# Editing a nanobody against 5-formyltetrahydrofolate cyclo-ligase

The target is 5-formyltetrahydrofolate cyclo-ligase from Planococcaceae.

Target sequence: MDKSSQRKDMITQLKAMDSEEHREKSDSIIKFFLEDEAFQQAEVIGLTISAFPEVDTRRLIEECWKAGKKTAIPKCEPLSRGMAFRMIEDFSQLETVYMKLLEPIIEKTELVEPEQIDLLIVPGVVFSHDGYRIGFGGGYYDRYLTKYTGPTRSLAFAAQLCESVPVESHDIPVQRIYTEYGCSETKQVDR

Starting nanobody, numbered sequentially rather than by an antibody scheme: QVKLQESGGGLVQPGGSLRLSCASSVPVSRFYVMGWYRQAPGKQRELVAGIDYKGRTAYADSVKGRFTISRDDAKNTVFLQMNSLTTEDTAVYYCNAEGREGRDAEDYWGQGTQVTVSS

Folding the sequences together gives this model.
């Protein structure tokens, strides 16, 4: 089964989750993630503004701000297929773009270089137990991860973990995955 | 299933013009970005022109000022107007679109249309 088919099957499965279950599992994932050493030490967190059926990161962003941490949110550039992170301190600095996605308003935000991000939360649709992933397509994070060398984490529902995903030689695994059951047993990778 | 169909290629003399069309089986307004790529024999495929969901455009330096990409939402079609053609423009031209559903992105490719510029 190719990556596109696996991605679509998983999204369909996740969309079947009712809103209460989605919220409860997201809250559990975030609770475990907040205990992560790299998170506790980080000042600047790179992460997405989630959309259903992704793990709900909006509460996590608010927790970051309450703890005095800064959040960097990606903005995709469709014409180059690149991605740049920009600093957000308030949700009013976001605009709705294509298909209900939220992205930073360039005029209200500052660019964040990869080396300024202390911890990157990498999104994905399907994860292997050793940290490889099928992303949302387009390769945006795969390209970004060639430039970002800091710690990586992923937030995933347990249903998103599987025995294996297609892996190419240049794919970069995430270092640790959190589910509603806690830290997944991702094997150590040098990164 | 999304299908992209190119048309309008052919043989043309240097200095001439061609207009390529890329018809989509779904509304083109649903795509995050569409574009034209080309591949000459023995070369890597390269971006020629792109148009995003806001109508913003970008062009390769080699075609800037000579080529114009446009989108017609009512016709579900993206066009590439190619003027002042040179032999270096000879290639197979491919239509590409990135569609998104939420954060899920997928690339779609046409089969390609040949453009040959020769005297």
């Amino acid at each position: 089964m190719d990556k596109s088919s696996q991605r679509k099957d998983m999204i369909t499965q996740l969309k079947a989750m009712d809103s209460e279950e989605h919220r409860e599992k997201s809250d559990s994932i975030i609770k475990f993630f907040l205990e992560d050493e790299a998170f506790q030490q980080a000042e600047v967190i790179g992460l997405t503004i989630s959309a259903f059926p992704e793990v709900d990161t909006r509460r996590l962003i608010e927790e970051c701000w309450k703890a005095g941490k800064k959040t960097a949110i990606p903005k995709c550039e469709p014409l180059s297929r690149g991605m740049a992170f920009r600093m957000i301190e308030d949700f009013s600095q976001l605009e709705t773009v294509y298909m209900k996605l939220l992205e930073p308003i360039i005029e209200k935000t500052e660019l964040v270089e990869p080396e300024q991000i202390d911890l990157l939360i990498v999104p994905g649709v399907v994860f292997s137990h050793d940290g490889y992933r099928i992303g949302f397509g387009g390769g945006y994070y795969d390209r970004y991860l060639t430039k970002y060398t800091g710690p990586t984490r992923s937030l995933a529902f347990a249903a998103q973990l599987c025995e294996s995903v297609p892996v190419e030689s240049h794919d970069i695994p995430v270092q640790r995955i959190y589910t509603e059951y806690g830290c997944s047993e991702t094997k150590q990778v040098d990164r | 299933q999304v299908k992209l169909q190119e048309s309008g290629g052919g043989l043309v003399q240097p200095g001439g013009s061609l207009r390529l069309s890329c018809a989509s089986s779904v509304p083109v307004s649903r795509f995050y970005v569409m574009g034209w790529y080309r591949q000459a024999p023995g070369k890597q495929r390269e971006l020629v022109a792109g148009i995003d969901y806001k109508g913003r455009t970008a062009y390769a330096d080699s075609v800037k000022g000579r080529f114009t990409i446009s989108r017609d939402d009512a016709k579900n079609t993206v066009f590439l107007q190619m003027n002042s053609l040179t032999t270096e423009d000879t290639a197979v031209y491919y239509c590409n679109a990135e569609g998104r559903e939420g954060r899920d992105a997928e690339d779609y490719w046409g089969q390609g249309t040949q453009v040959t510029v020769s005297s």

All structures and binding effects here are computed predictions, not experimental measurements.

## The loops facing target Arg7, Leu79 and Tyr98

What happens when the binder's Ser29 goes to Phe and Asp104 to Leu? Ser29, in CDR1, has no steady target contact, while Asp104, in CDR3, forms a salt bridge with the target's helical Arg7. The design scores far below the starting sequence, which remains the template for further edits. It yields no reliable bound structure, so contacts cannot show which edit is responsible.

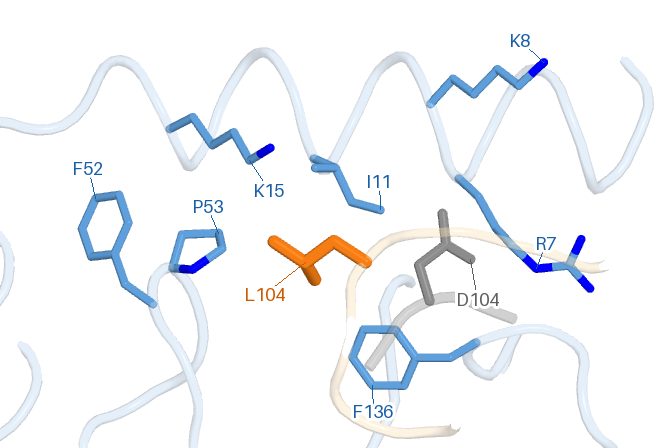
Asp104 to Leu near target Arg7, Ile11 and Phe136, with the old side chain gray, the new one orange and target residues blue. Here and below, any dashes link polar atoms that lie close in one sampled model; only those that persist from model to model count as bonds in the text.

How does CDR2 respond to Tyr53 to Arg with Thr57 to Ala? Tyr53 rests against target Tyr98, and Thr57 grazes target Leu79. The pair is predicted to weaken binding greatly. Arg53 still meets Tyr98, but binder Asp52 loses target Pro78. A flexible, charged chain may fit this patch less well than a ring, though Ala57 could also contribute.

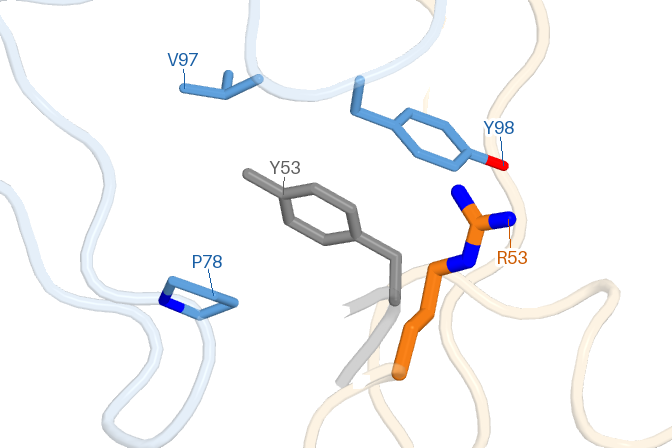
Tyr53 to Arg beside target Pro78, Val97 and Tyr98.

What about Tyr32 to Phe in CDR1 and Ala105 to Tyr in CDR3? Tyr32 lies against target Pro78 and Tyr98. Ala105 touches target Gly137 and shares a backbone hydrogen bond with target Phe136. This variant underperforms the template in silico. Phe32 adds target Cys76, and Tyr105 adds target Gly138 and Tyr140, but other contacts disappear, including binder Arg103's hydrogen bond to target Ile49. The added bulk may displace CDR3.

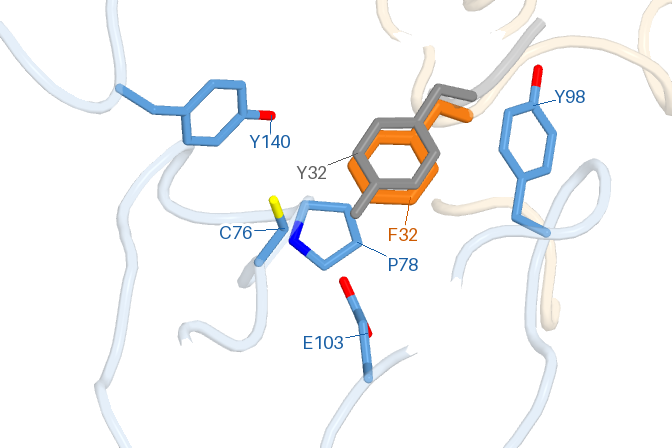
Tyr32 to Phe among target Cys76, Pro78 and Tyr98.

Where do Phe31 to Leu and Ala58 to Val lead? Phe31, in CDR1, only brushes target Tyr98, and Ala58, in CDR2, sits against target Leu79. The result is expected to be a stronger binder and becomes the template. Both positions keep their partners, and binder Val33 gains target Arg81. Valine plausibly covers the hydrophobic Leu79 better, although neither edit is tested alone.

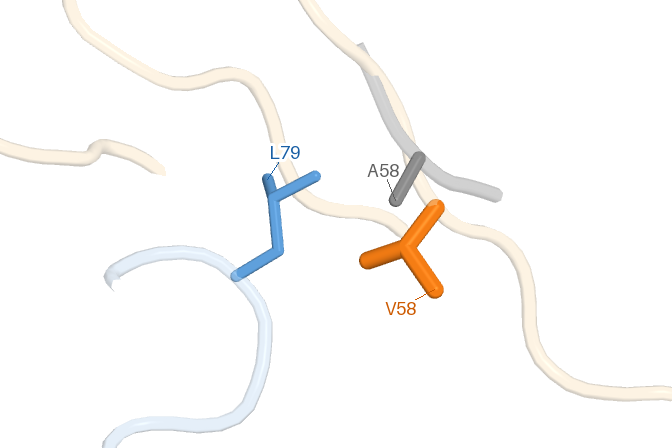
Ala58 to Val against target Leu79.

## Around target Tyr98, Tyr140 and Met99

What if CDR3 trades two charges for hydrophobic chains, Arg100 to Met and Asp104 to Leu? Arg100 touches target Tyr98 and hydrogen-bonds to target Tyr140, while Asp104 pairs with target Arg7. The design scores about level with the template, which stays. Met100 keeps only Tyr98, and Leu104 lies against Arg7 and target Phe136. New nonpolar contact may offset the lost polar bonds.

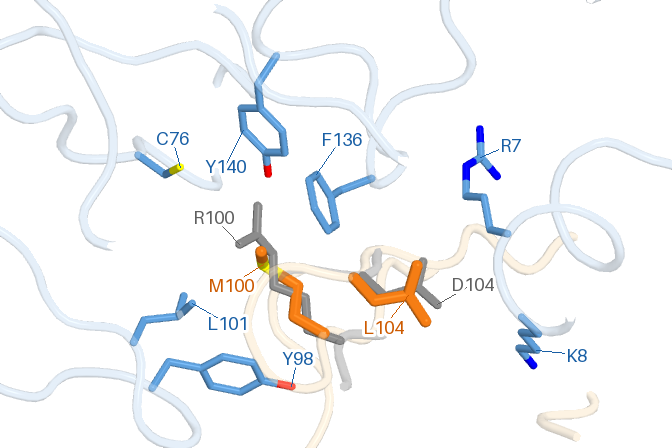
Arg100 to Met and Asp104 to Leu near target Arg7, Tyr98, Phe136 and Tyr140.

How do Ile51 to Thr and Tyr53 to Trp fare in CDR2? Ile51 hardly reaches target Leu79, and Tyr53 leans on target Tyr98. Together they are predicted to weaken binding. Both keep those contacts, but binder Tyr32 loses its backbone hydrogen bond to Tyr98. Either the larger ring or the more polar residue at 51 could disturb the neighbouring loop.

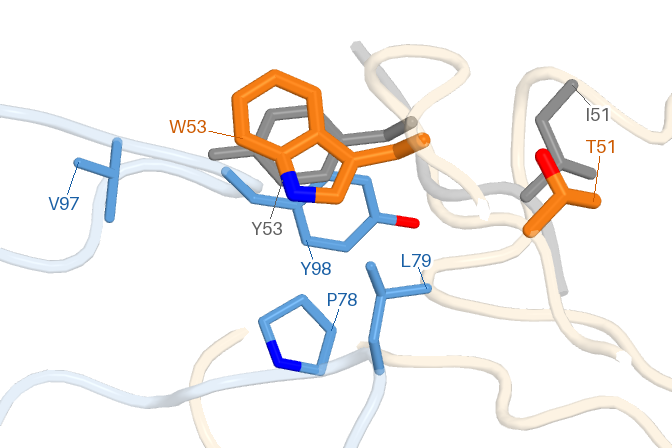
Tyr53 to Trp and Ile51 to Thr near target Pro78, Leu79 and Tyr98.

What comes of Arg56 to Thr in CDR2 with Arg100 to Tyr? Arg56 skims target Pro78 and Leu79, while Arg100 spans target Tyr98 and Tyr140. The variant scores below the template. Thr56 settles onto Leu79 and Tyr100 gains a backbone hydrogen bond to Tyr98, but the Tyr140 contact goes. That loss is an incomplete explanation, since the Met100 design shared it and held level.

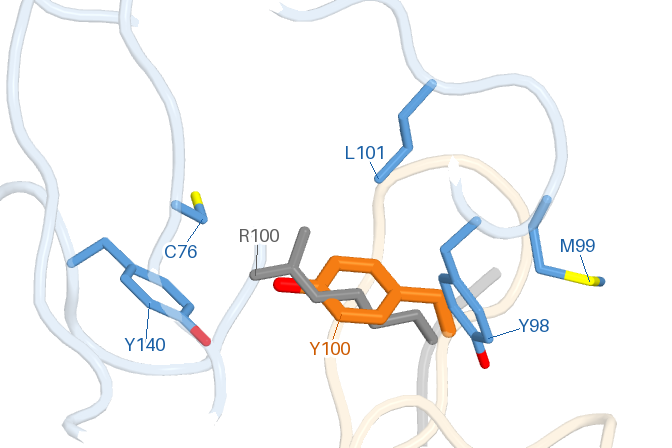
Arg100 to Tyr near target Tyr98, Met99 and Tyr140.

What follows from Leu31 to Ile and, in CDR3, Gly102 to Pro? Leu31 is in slight contact with target Tyr98, as Gly102 is with target Met99 and Leu101. This design is expected to be a much weaker binder. Ile31 still brushes Tyr98, but Pro102 has no steady partner and binder Arg100 leaves target Tyr140. Proline may forbid a backbone shape that glycine allows.

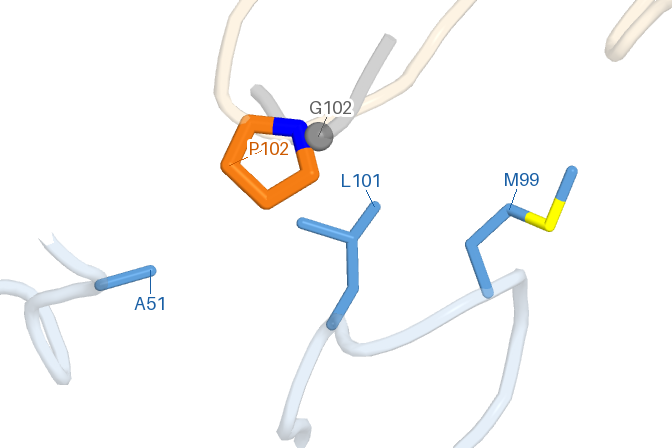
Gly102 to Pro near target Ala51, Met99 and Leu101.

## The target's loops at Phe136 and Pro78

How does CDR3 take Glu101 to Gln and Ala105 to Val? Glu101 grazes target Met99, and Ala105 lies along target Phe136 and Gly137. The pair underperforms in silico. Gln101 loses its light contact, while Val105 keeps the backbone bond and reaches target Gly138. The contacts give no clear cause, though a branched side chain may crowd this glycine-rich loop.

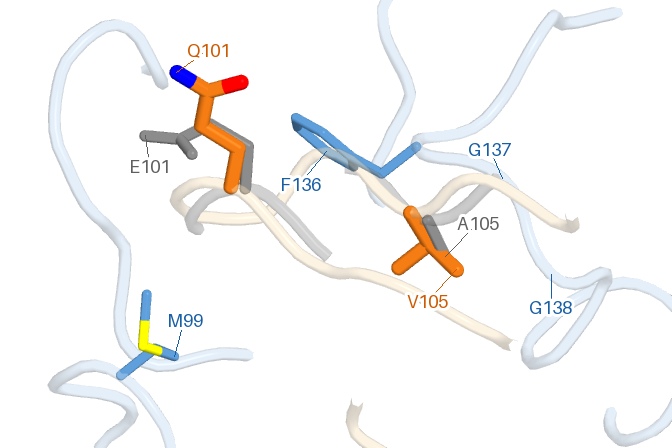
Ala105 to Val and Glu101 to Gln near target Met99, Phe136, Gly137 and Gly138.

What do Ile51 to Leu and Asp52 to Ser do in CDR2? Ile51 is barely within reach of target Leu79, whereas Asp52 sits against both it and target Pro78. The design scores far below the template. Those contacts persist, yet binder Tyr32 again loses its backbone bond to target Tyr98. Both trials altering Ile51 show this, suggesting that it helps position the loops.

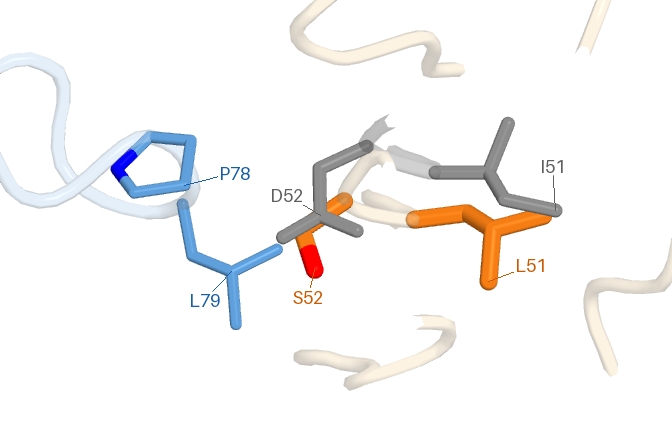
Asp52 to Ser and Ile51 to Leu beside target Pro78 and Leu79.

What about Thr57 to Ser with Ala105 to Asp? Thr57 lightly touches target Leu79, and Ala105 adjoins target Phe136 and Gly137. These edits are predicted to weaken binding sharply. Asp105 adds a hydrogen bond to the backbone of target Gly138, but binder Arg100 loses target Tyr140. All three larger residues tried at 105 appear in poorer designs, hinting at limited room, though each has a companion edit.

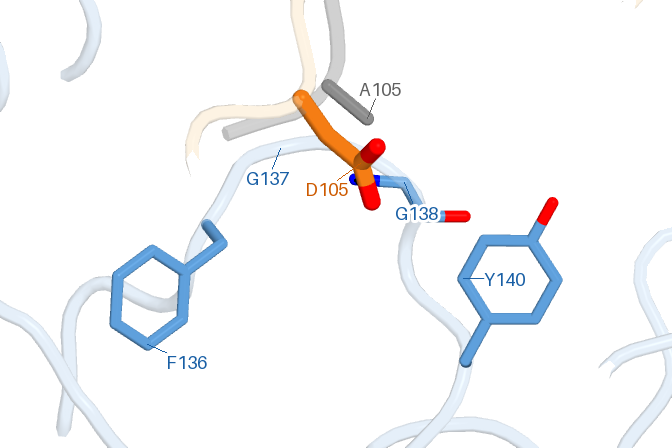
Ala105 to Asp beside target Phe136, Gly137, Gly138 and Tyr140.

## CDR1 and CDR3 near target Ile11, Tyr98 and Arg81

What happens with Leu31 to Met and Asp104 to Leu? Leu31 sits at the margin of target Tyr98, and Asp104 holds its salt bridge to target Arg7. The design outperforms the template in silico and replaces it. Met31 remains marginal, while Leu104 nestles against target Arg7, Ile11 and Phe136. This largely nonpolar patch plausibly suits leucine, but the differing results of the Leu104 designs show that the accompanying edits matter too.

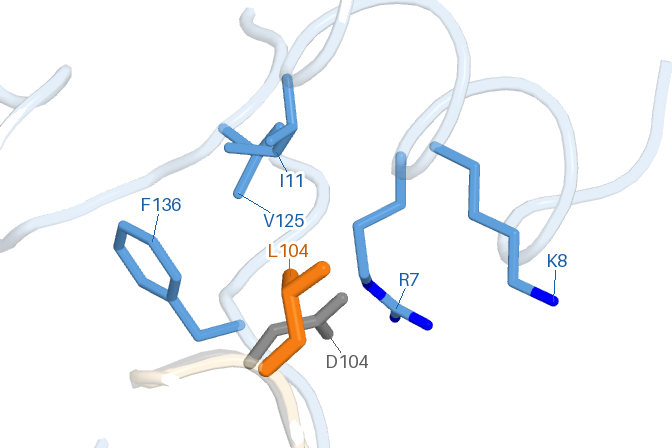
Asp104 to Leu among target Arg7, Ile11 and Phe136.

How does CDR1 handle Met31 to Leu with Tyr32 to Asn? Met31 grazes target Tyr98, while Tyr32 covers both that ring and target Pro78. The result is expected to be a far weaker binder. Asn32 retains only Pro78, the nanobody shifts, and binder Arg30 loses its backbone bond to Tyr98. Because an earlier template carried Leu31, the missing aromatic ring is the likelier cause.

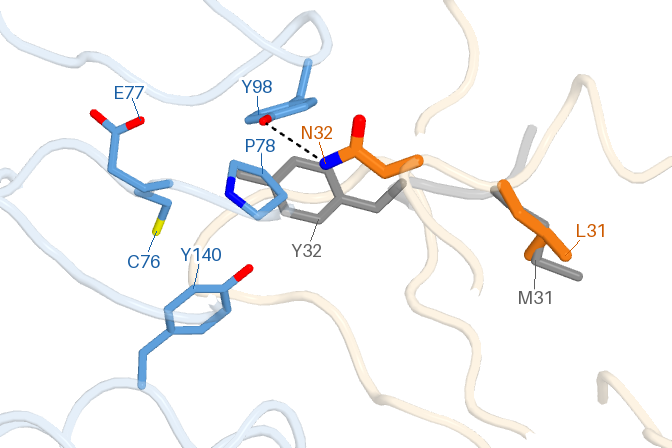
Tyr32 to Asn and Met31 to Leu near target Pro78 and Tyr98.

What if Met31 to Leu comes with Glu98 to Arg in CDR3? Met31 has only its slight touch on target Tyr98. Glu98 forms a salt bridge with target Arg81 and a hydrogen bond with target Tyr140. The variant underperforms by a wide margin in silico. Arg98 bonds to the backbone of target Pro78 but brings a positive charge beside Arg81, which loses its hydrogen bond to binder Asn96. Repulsion is a likely explanation.

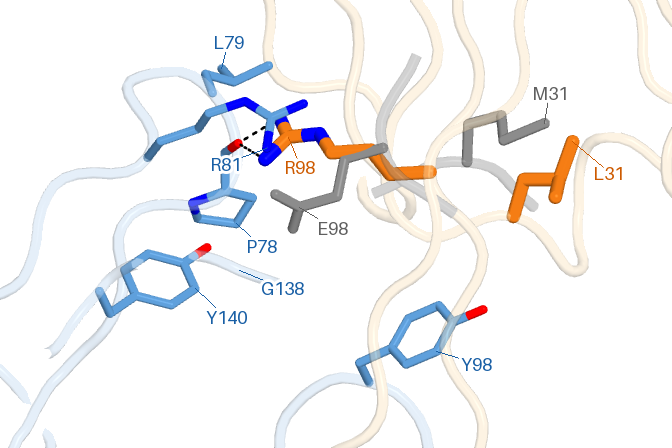
Glu98 to Arg and Met31 to Leu near target Pro78, Arg81, Tyr98 and Tyr140.

And how do Glu98 to Met and Gly99 to Leu fare in CDR3? Glu98 links target Arg81 and Tyr140, while Gly99 has no steady partner. The pair is predicted to strengthen binding and is carried forward. Met98 lies along Arg81, Leu99 brushes target Tyr98, and binder Arg103 gains target Thr48 while leaving target Leu101. The salt bridge thus seems dispensable: a neutral chain can meet Arg81 without repulsion. Either edit could supply the gain.

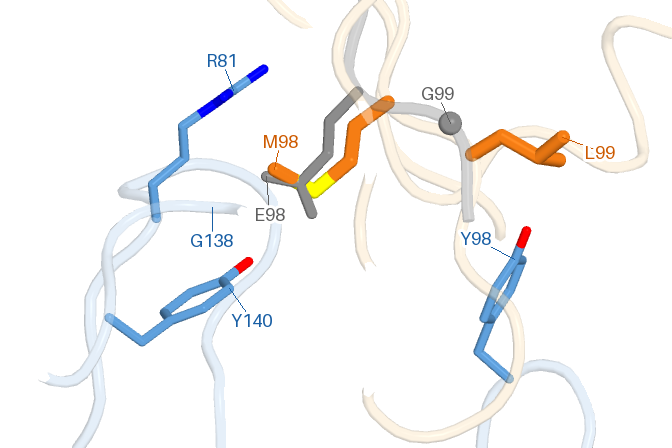
Glu98 to Met and Gly99 to Leu near target Arg81, Tyr98 and Tyr140.

## What the target favors

The best design carries Phe31 to Met, Ala58 to Val, Glu98 to Met, Gly99 to Leu and Asp104 to Leu. It scores far above the start, with a confidently modelled interface.

Its sequence: QVKLQESGGGLVQPGGSLRLSCASSVPVSRMYVMGWYRQAPGKQRELVAGIDYKGRTVYADSVKGRFTISRDDAKNTVFLQMNSLTTEDTAVYYCNAMLREGRLAEDYWGQGTQVTVSS

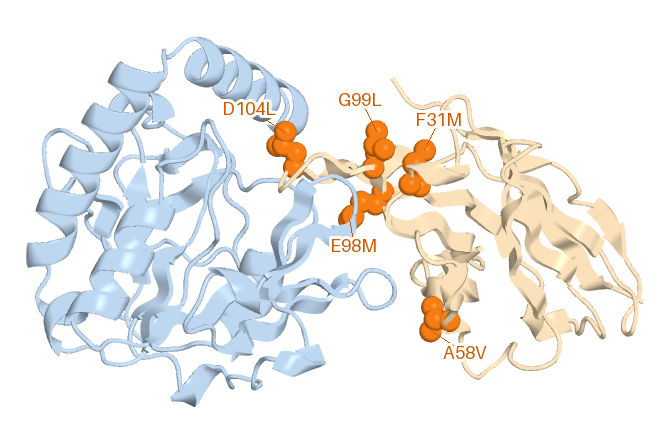
The final complex, with the target pale blue, the binder pale orange and side chains that differ from the start as orange spheres.

The predictions favor covering target Pro78, Leu79 and Tyr98 with binder Tyr32, Tyr53, Val33 and Val58, alongside Asp52. In CDR3, they favor leucine at 104 against target Arg7 and Phe136, alanine at 105 beside target Gly137, and methionine at 98, paired with Leu99, against target Arg81.

Polar anchors remain in the model, though no trial edits them: binder Arg103 pairs with target Glu54, binder Asn96 and Asp107 hold target Arg81, and binder Glu106 bonds to target Ser4.

With the caution that every edit comes in a pair, the predictions argue against a positive charge at binder position 98, proline at 102, larger residues at 105, losing the ring at 32, and replacing Ile51, Tyr53 or Thr57.